Engineer: The site we face mixes helices, strands and loops, with acidic and basic side chains scattered among polar and nonpolar ones. A binder has to fit that surface while compensating for the water it displaces. The target is an ATPase AAA-type core domain-containing protein, and the binder is a nanobody.

The target sequence is: MTREARSIQIQKNFNSMMVALECLLDDSSTVKSMVVSGAPGVGKTYTLSKRLQKAHDAAEWNVATISGKMTTLALYEVLYKNRHSTNVLVLDDMDSIFDSEDGMNLLKAVLDSGKRTVSYMTSSKYLSTNGIPNSFDFNGRIVFITNKDLALDAKAKTKMSAHYAALMSRSVYVDLQIQTKSDIMIHIENVMNQTNILESKGINRNGSKAILNWMLKHEDSLRSPSLRMPLLISAVYNNNPYDWEEQCENLFLEKI

The starting nanobody is: QVQLVETGGGLVQPGGSLRLSCTASGFKRNWLNMNWVRQAPGKGLEWLSGIFGDESDKYYADSVKGRFTISRDNAKNTLYLQMNSLQPDDTAVYFCARLGLNYEELDVSYWGQGTQVTVSS

Modelled complex:
């Protein structure tokens, strides 16, 4: 596949992500959940959050975003609080859920395309004291964002592989298919050519092109490229306009 | 364009009661998660109460639980806060607010002008 064909495919994958989100945000749609998989730092959370923030501010949807580590009990409570049909719950980078079958079973219940009854049985009085039932119907919408390659992990023949496969089959699954350094660089080039992401940093079109060309020249040696890297390079560029390339070579390239 | 207008503030003696109202317009849906917050002189913003989904899902900060009651009338697009057993440290500007997307940060997407509540003898 040519670099140009790969560039078009990556753009199509991001467009498919946004099409899935618009279906999820359409009251008449049967899409109640989506799962987005892709490498870190490619802008999937930013792009989704920008659209979701707009829906929230316009009072079209009640959007809540949860990220980071939490217990299965805490997840159950969050699901209860967001169970109403006007709610969109974003679960971002919550891979700790994969650490237990209880957490995975809660997630599978809310991602299901059918009846989404959620249950949690505990000897703790926490739920009853806070007026939370041990079972409820979840009528909200879910956006689950992960850096995990669920397609790969579903095929791995581990104890958890069937759970990953179930997550993918129960929702609209979007794989951005950005995995290699070459894919990430193509995506960065697309974004920088199609937008003015460095304009807010005071860098004109010529400076932006110089930064992109430097990144492309050093692609094989870049240490962990992402959409953050042009922003980091821009800071060096602004402070060192005549020797920024040498400084960036010391800061952002692999040392071997 | 969503607009929020708070009313019902005023001067009240310690132990007294007030009922605040917030009238909303410009919503595309009747269903909003809405909150009451306050800001005392020289202090930061404090979350007091939220009403989620239908009227059955109500939440309160520990500082007001048992004294304040949140409610809504969806036919009138109006949110209420009934405040009982008011004390001088309840003196603040009270806002109805739509909070941002983060549960763990008090981040406000938009709010009204606010209404002053003063509790003093």

How do they meet?

Analyst: Nothing here is measured in a lab; structures and outcomes alike are computed predictions. Numbering is sequential along each chain, with no antibody scheme. The binder's CDR1 lies along target residues Ala59 to Asn62, CDR2 reaches target Lys81 and Arg83, and CDR3 spans the helix bearing target His56 and the strand bearing target Thr65. Each step is compared with the template, meaning the best design so far.

Engineer: After Asp54Ser in CDR2, how well does the nanobody bind?

Analyst: Less well than before, the prediction says. Binder Asp54 only grazes target His84, and the serine variant cannot be placed reliably on the target. Losing negative charge near target Arg83 might matter, but so faint a contact does not explain the result. The template stays.

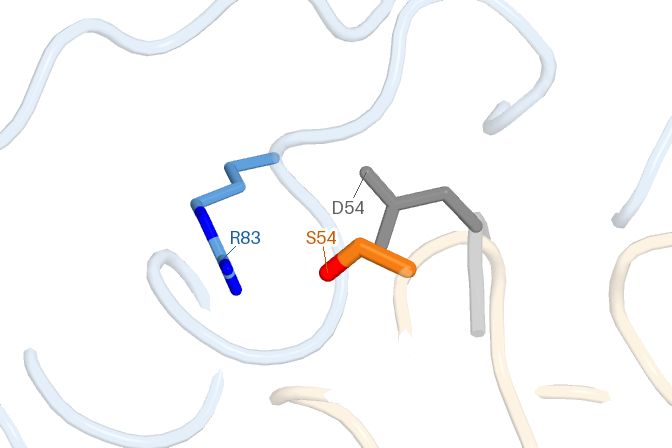
Binder Asp54Ser is overlaid on the earlier pose near target Arg83, with the old side chain gray, the new one orange and the target blue. In every panel, a dashed line is a polar contact in that particular model; the discussion ignores those that don't recur across predictions.

Engineer: Does it bind better with Trp31Asp in CDR1 and Asn102Gly in CDR3?

Analyst: No, it is predicted to bind worse. In the template, binder Trp31 rests against target Thr86 and binder Asn102 brushes target Thr65. The variant has no dependable pose. It gives up an aromatic ring and may loosen CDR3, but this step cannot separate those effects, and the pair is dropped.

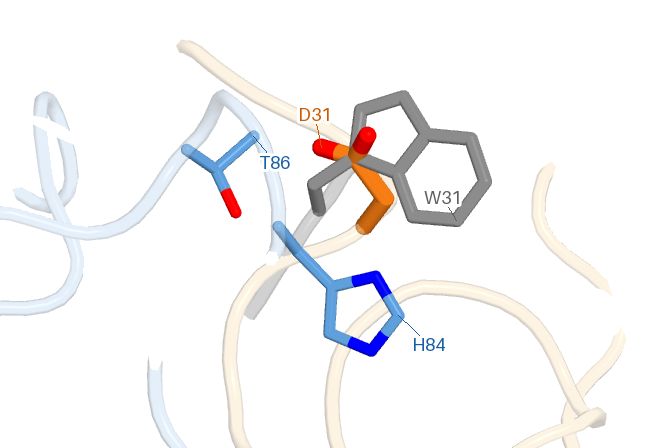
Binder Trp31Asp is shown with target His84 and Thr86.

Engineer: Does Asn33Tyr in CDR1, together with Leu101Trp in CDR3, favour binding or disfavour it?

Analyst: It disfavours predicted binding. Binder Asn33 hydrogen-bonds to target Asn62. Binder Leu101 nestles against target Gln53, His56 and Val63, and its backbone bonds to that of target Thr65. The variant's placement is uncertain. Large rings may crowd either spot, though neither mutation can be blamed alone. We keep the starting design.

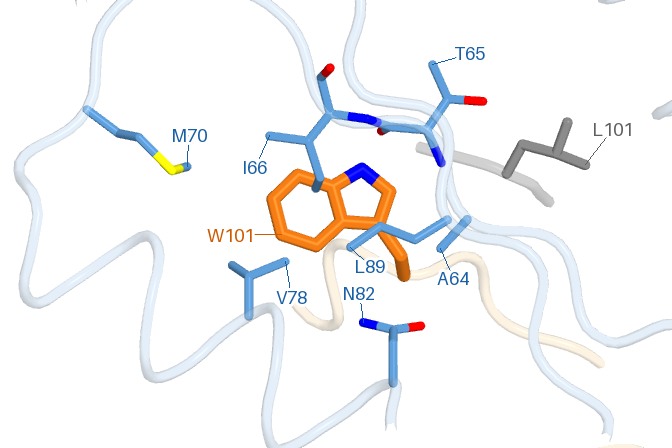
Binder Leu101Trp is overlaid on the earlier pose, with target residues including Ala64, Thr65, Ile66 and Val78.

Engineer: What happens to affinity when Asn33Asp and Leu101Ile are introduced?

Analyst: Predicted affinity rises greatly, and this becomes the template. Binder Asp33 keeps its packing and backbone hydrogen bond with target Asn62 but loses the side-chain bond. Binder Ile101 has the same partners as leucine. Elsewhere, binder Phe52 now meets target His84, and binder Tyr103 meets target Val78. The loops may be seated differently, but this step alone credits neither mutation.

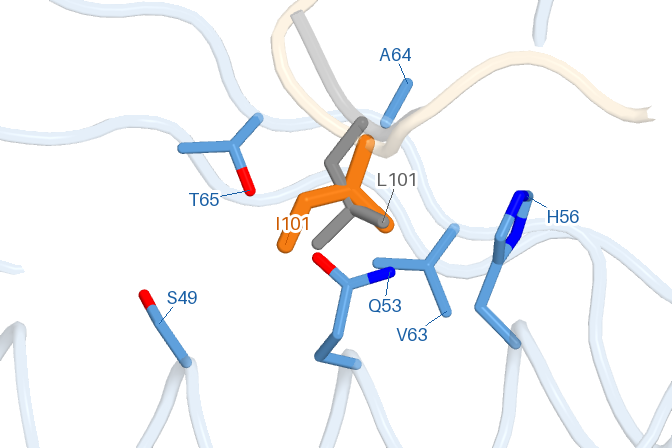
Binder Leu101Ile is shown with target Gln53, His56, Val63 and Thr65.

Engineer: Is Ile101Leu, with Asp33 retained, an improvement?

Analyst: No, it is a large predicted regression. Binder Ile101 sits between the target's helix and strand, against Gln53, His56 and Val63, whereas the leucine variant finds no convincing pose. This isolates isoleucine as important in this template. It branches closer to the backbone than leucine, which may favour the extended shape needed to pair with target Thr65. Ile101 stays.

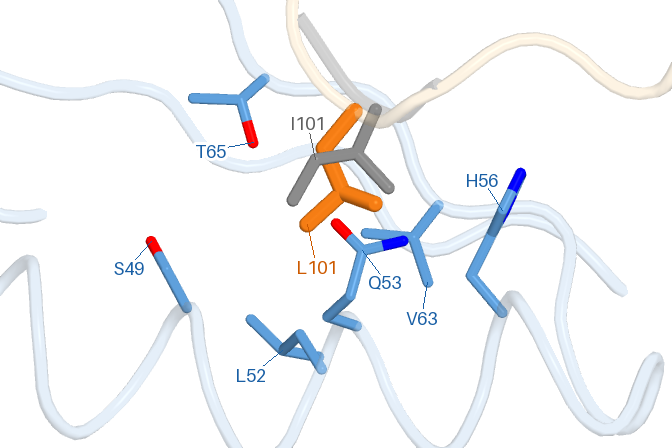
Binder Ile101Leu is shown with target Leu52, Gln53, His56, Val63 and Thr65.

Engineer: How well does it bind after Phe52Ser in CDR2?

Analyst: Probably better than before, as modelled. Binder Phe52 leans on target His84, while serine makes no lasting target contact. Meanwhile, the side chain of binder Asp33 gains a hydrogen bond to target Asn62. Removing the ring may let neighbouring residues settle more comfortably. Ser52 joins the template.

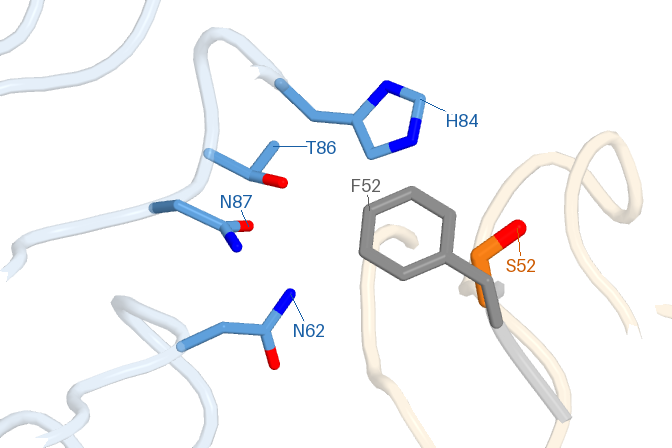
Binder Phe52Ser is shown with target Asn62, His84, Thr86 and Asn87.

Engineer: Does this template bind better with Ile101Leu?

Analyst: No, far worse in the prediction. Leucine keeps the contacts with target Gln53, His56, Val63 and Thr65. However, binder Tyr103 loses its backbone pairing with target Thr65, and binder Ser109 loses a hydrogen bond to target Gln53. That suggests isoleucine helps position the rest of CDR3, and it remains in place.

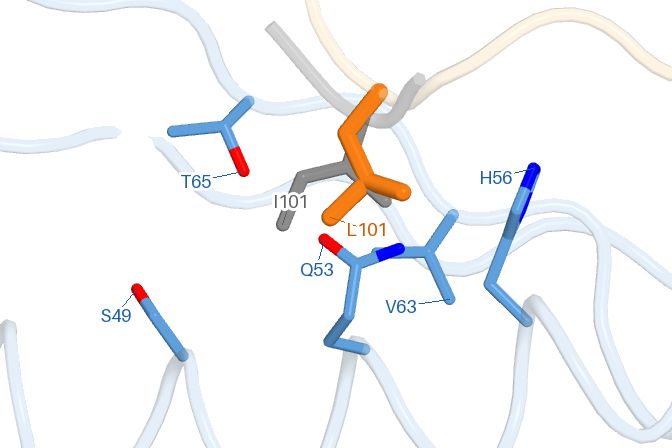
Binder Ile101Leu is shown with target Ser49, Gln53, His56, Val63 and Thr65.

Engineer: Does Arg98Gln in CDR3 favour binding or disfavour it?

Analyst: It is computed to disfavour it. Binder Arg98 hydrogen-bonds to the backbone of target His56 and Trp61 and to the side chains of His56 and Asn62. Glutamine merely lies against His56, and binder Asp33, Ser109 and Tyr110 lose hydrogen bonds too. Arginine's long reach and broad donor group probably tie helix to strand in a way glutamine cannot. The template is unchanged.

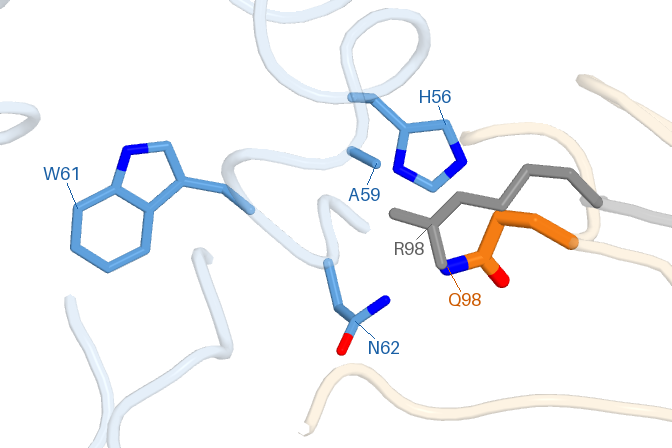
Binder Arg98Gln is shown with target His56, Ala59, Trp61 and Asn62.

Engineer: What happens to affinity with Arg98Asn?

Analyst: Predicted affinity falls steeply. Arginine's network with target His56, Trp61 and Asn62 gives way to a complex too uncertain to interpret. Asparagine is shorter still than glutamine, which fits the idea that reach matters here. Arg98 stays.

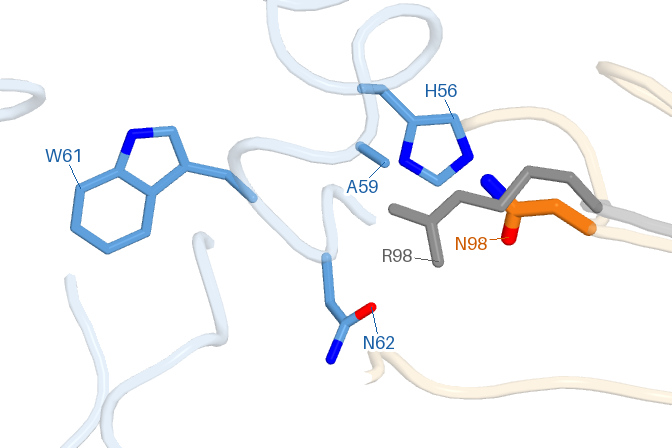
Binder Arg98Asn is shown with target His56, Ala59, Trp61 and Asn62.

Engineer: Is Trp31Asp on its own an improvement?

Analyst: Yes, a predicted improvement, and it enters the template. By now binder Trp31 has no persistent target contact, and aspartate just brushes target Thr86. Binder Ser109 and Tyr110 lose hydrogen bonds to target Gln53 and Asp57, respectively, so the contacts do not explain the gain. The earlier paired loss may reflect Asn102Gly or the different template.

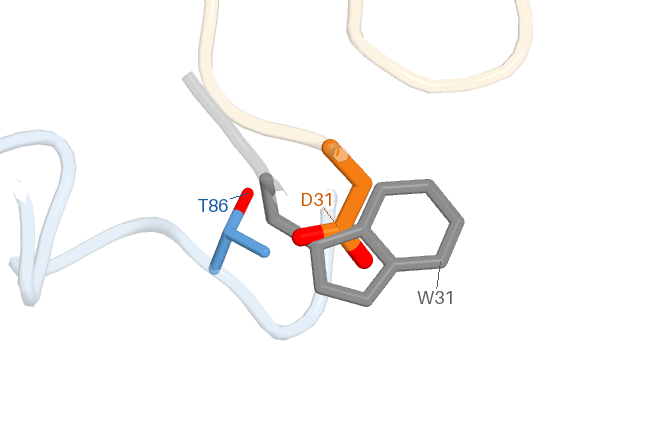
Binder Trp31Asp is shown with target Thr86.

Engineer: After Leu32Tyr in CDR1 and Asp57Ser in CDR2, how well does it bind?

Analyst: Much less well, by prediction. Binder Leu32 fits against target Ala59, Trp61, Asn62 and Thr86, while tyrosine retains only Ala59. Binder Ser57 hydrogen-bonds to target Arg83 and His84 but lacks aspartate's salt bridge to Arg83. New contacts from binder Lys28 to target Ala58 and binder Arg29 to target Ala59 apparently fail to compensate. Poorer fit, lost charge or both could be responsible, and neither mutation is kept.

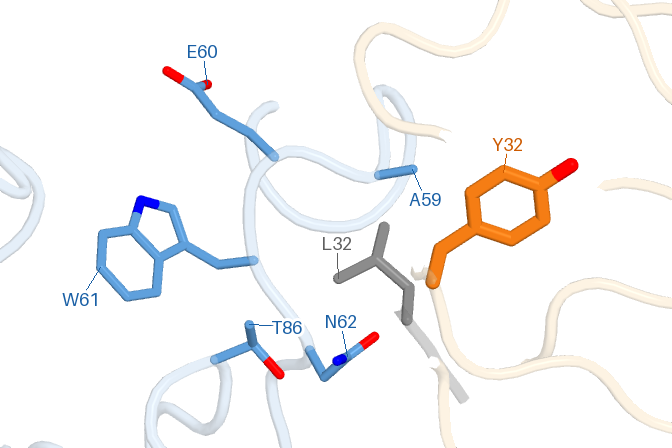
Binder Leu32Tyr is shown with target Ala59, Glu60, Trp61, Asn62 and Thr86.

Engineer: Does it bind better with Lys28Phe in CDR1?

Analyst: No, predicted binding is about the same. Both residues pair their backbone with that of target Ala59 and lie against target Glu60, interactions that need no positive charge. Binder Arg29 gains a backbone bond to target Ala59 without evident benefit. The template keeps Lys28.

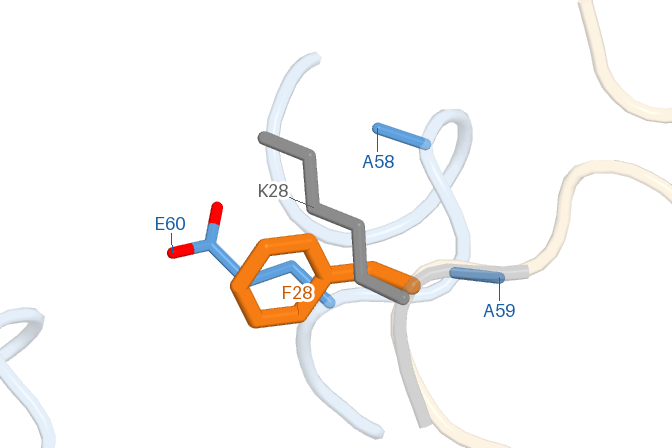
Binder Lys28Phe is shown with target Ala58, Ala59 and Glu60.

Engineer: Does Arg29Gln in CDR1 favour binding or disfavour it?

Analyst: It disfavours it, as modelled. Binder Arg29 forms a salt bridge with target Asp27 and touches target Glu60 and Thr86. Glutamine keeps Glu60 and adds a backbone bond to target Ala59, but loses Asp27 and Thr86. Binder Tyr103 also parts from target Ala64. The missing charge pair is a plausible cause, and Arg29 stays.

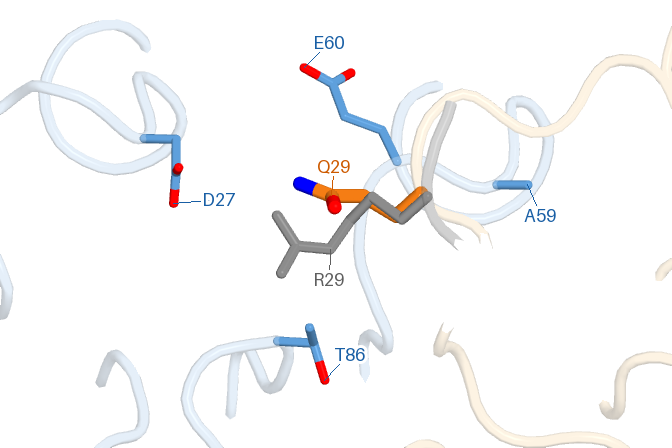
Binder Arg29Gln is shown with target Asp27, Ala59, Glu60 and Thr86.

Engineer: What happens to affinity with Phe27Leu in CDR1 and Tyr103Ser in CDR3?

Analyst: Computed affinity drops sharply. Binder Phe27 rests on target Ala59, which leucine hardly reaches. Binder Tyr103 covers target Ala64, Ile66 and Val78, whereas serine keeps only the backbone bond to target Thr65. Both mutations remove nonpolar contact, so either could account for the loss. Neither is carried forward.

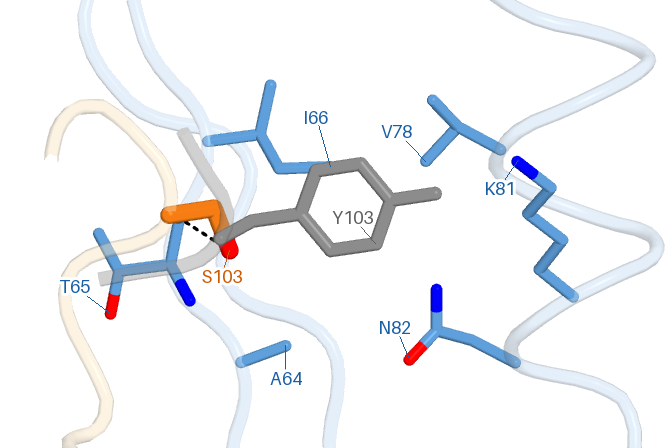
Binder Tyr103Ser is shown with target Ala64, Thr65, Ile66 and Val78.

Engineer: Is Leu32Asn in CDR1 with Ser56Asp in CDR2 an improvement?

Analyst: No, a large regression is predicted. Asparagine is close to leucine in size but polar, and it keeps target Ala59 while losing Trp61, Asn62 and Thr86. Binder Ser56 skims target Arg83 and His84, and aspartate holds on to neither, despite its charge. Lost packing at binder position 32 is a likely contributor, though it is not isolated. The template stands.

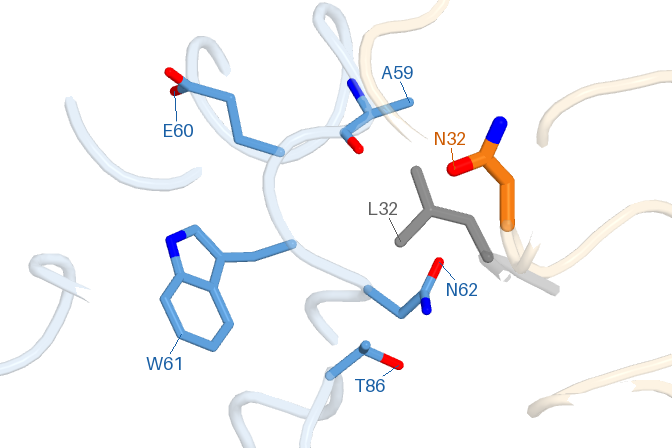
Binder Leu32Asn is shown with target Ala59, Glu60, Trp61, Asn62 and Thr86.

Engineer: After Asp57Thr in CDR2, how well does it bind?

Analyst: It is expected to bind less well. Binder Asp57 makes a salt bridge with target Arg83 and a hydrogen bond to target His84. Threonine only hydrogen-bonds to Arg83, although binder Ser52 now touches target His84. A neutral hydroxyl seems a poor substitute for a carboxylate beside arginine, so aspartate stays.

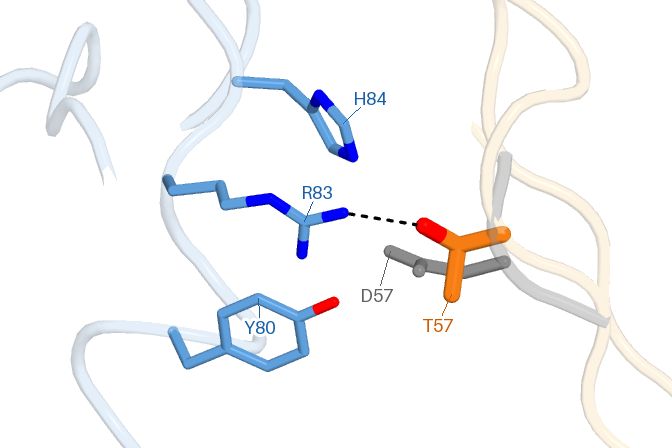
Binder Asp57Thr is shown with target Tyr80, Arg83 and His84.

Engineer: Which design ranks best overall?

Analyst: The one carrying Trp31Asp, Asn33Asp, Phe52Ser and Leu101Ile. It is predicted to bind far better than the start, with moderate confidence in the modelled interface.

Its sequence is: QVQLVETGGGLVQPGGSLRLSCTASGFKRNDLDMNWVRQAPGKGLEWLSGISGDESDKYYADSVKGRFTISRDNAKNTLYLQMNSLQPDDTAVYFCARLGINYEELDVSYWGQGTQVTVSS

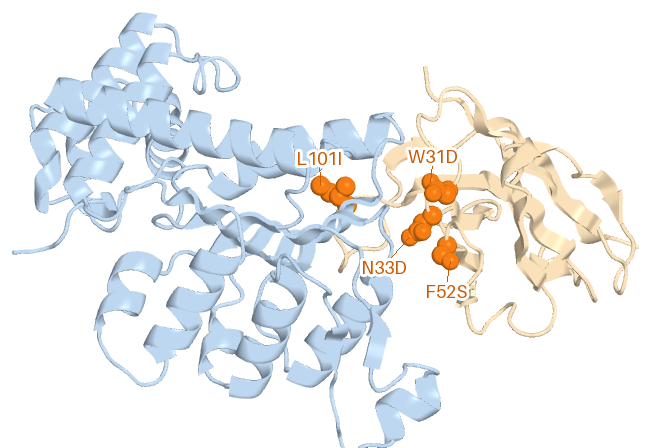
The final complex shows the target in pale blue and the binder in pale orange, with side chains that differ from the start as orange spheres.

Engineer: So what does this target want from a binder?

Analyst: In CDR3, the predictions favour isoleucine at 101 against target Gln53, His56 and Val63, with the loop's backbone paired to target Thr65. They also favour arginine at 98, reaching target His56, Trp61 and Asn62. In the other loops they favour complementary charges: binder Arg29 for target Asp27, and binder Asp57 for target Arg83.

Nonpolar packing from binder Phe27, Leu32 and Tyr103 also looks valuable, and binder Asp33 offers target Asn62 a hydrogen-bond partner, but those positions change only in paired mutations. Binder position 28 accepts either lysine or phenylalanine.

The predictions argue against leucine at binder position 101, shorter amides at 98, and neutral replacements at 29 or 57. At binder positions 31 and 52, they prefer aspartate and serine, respectively, to bulky aromatic rings, even though the smaller residues make little or no contact with the target.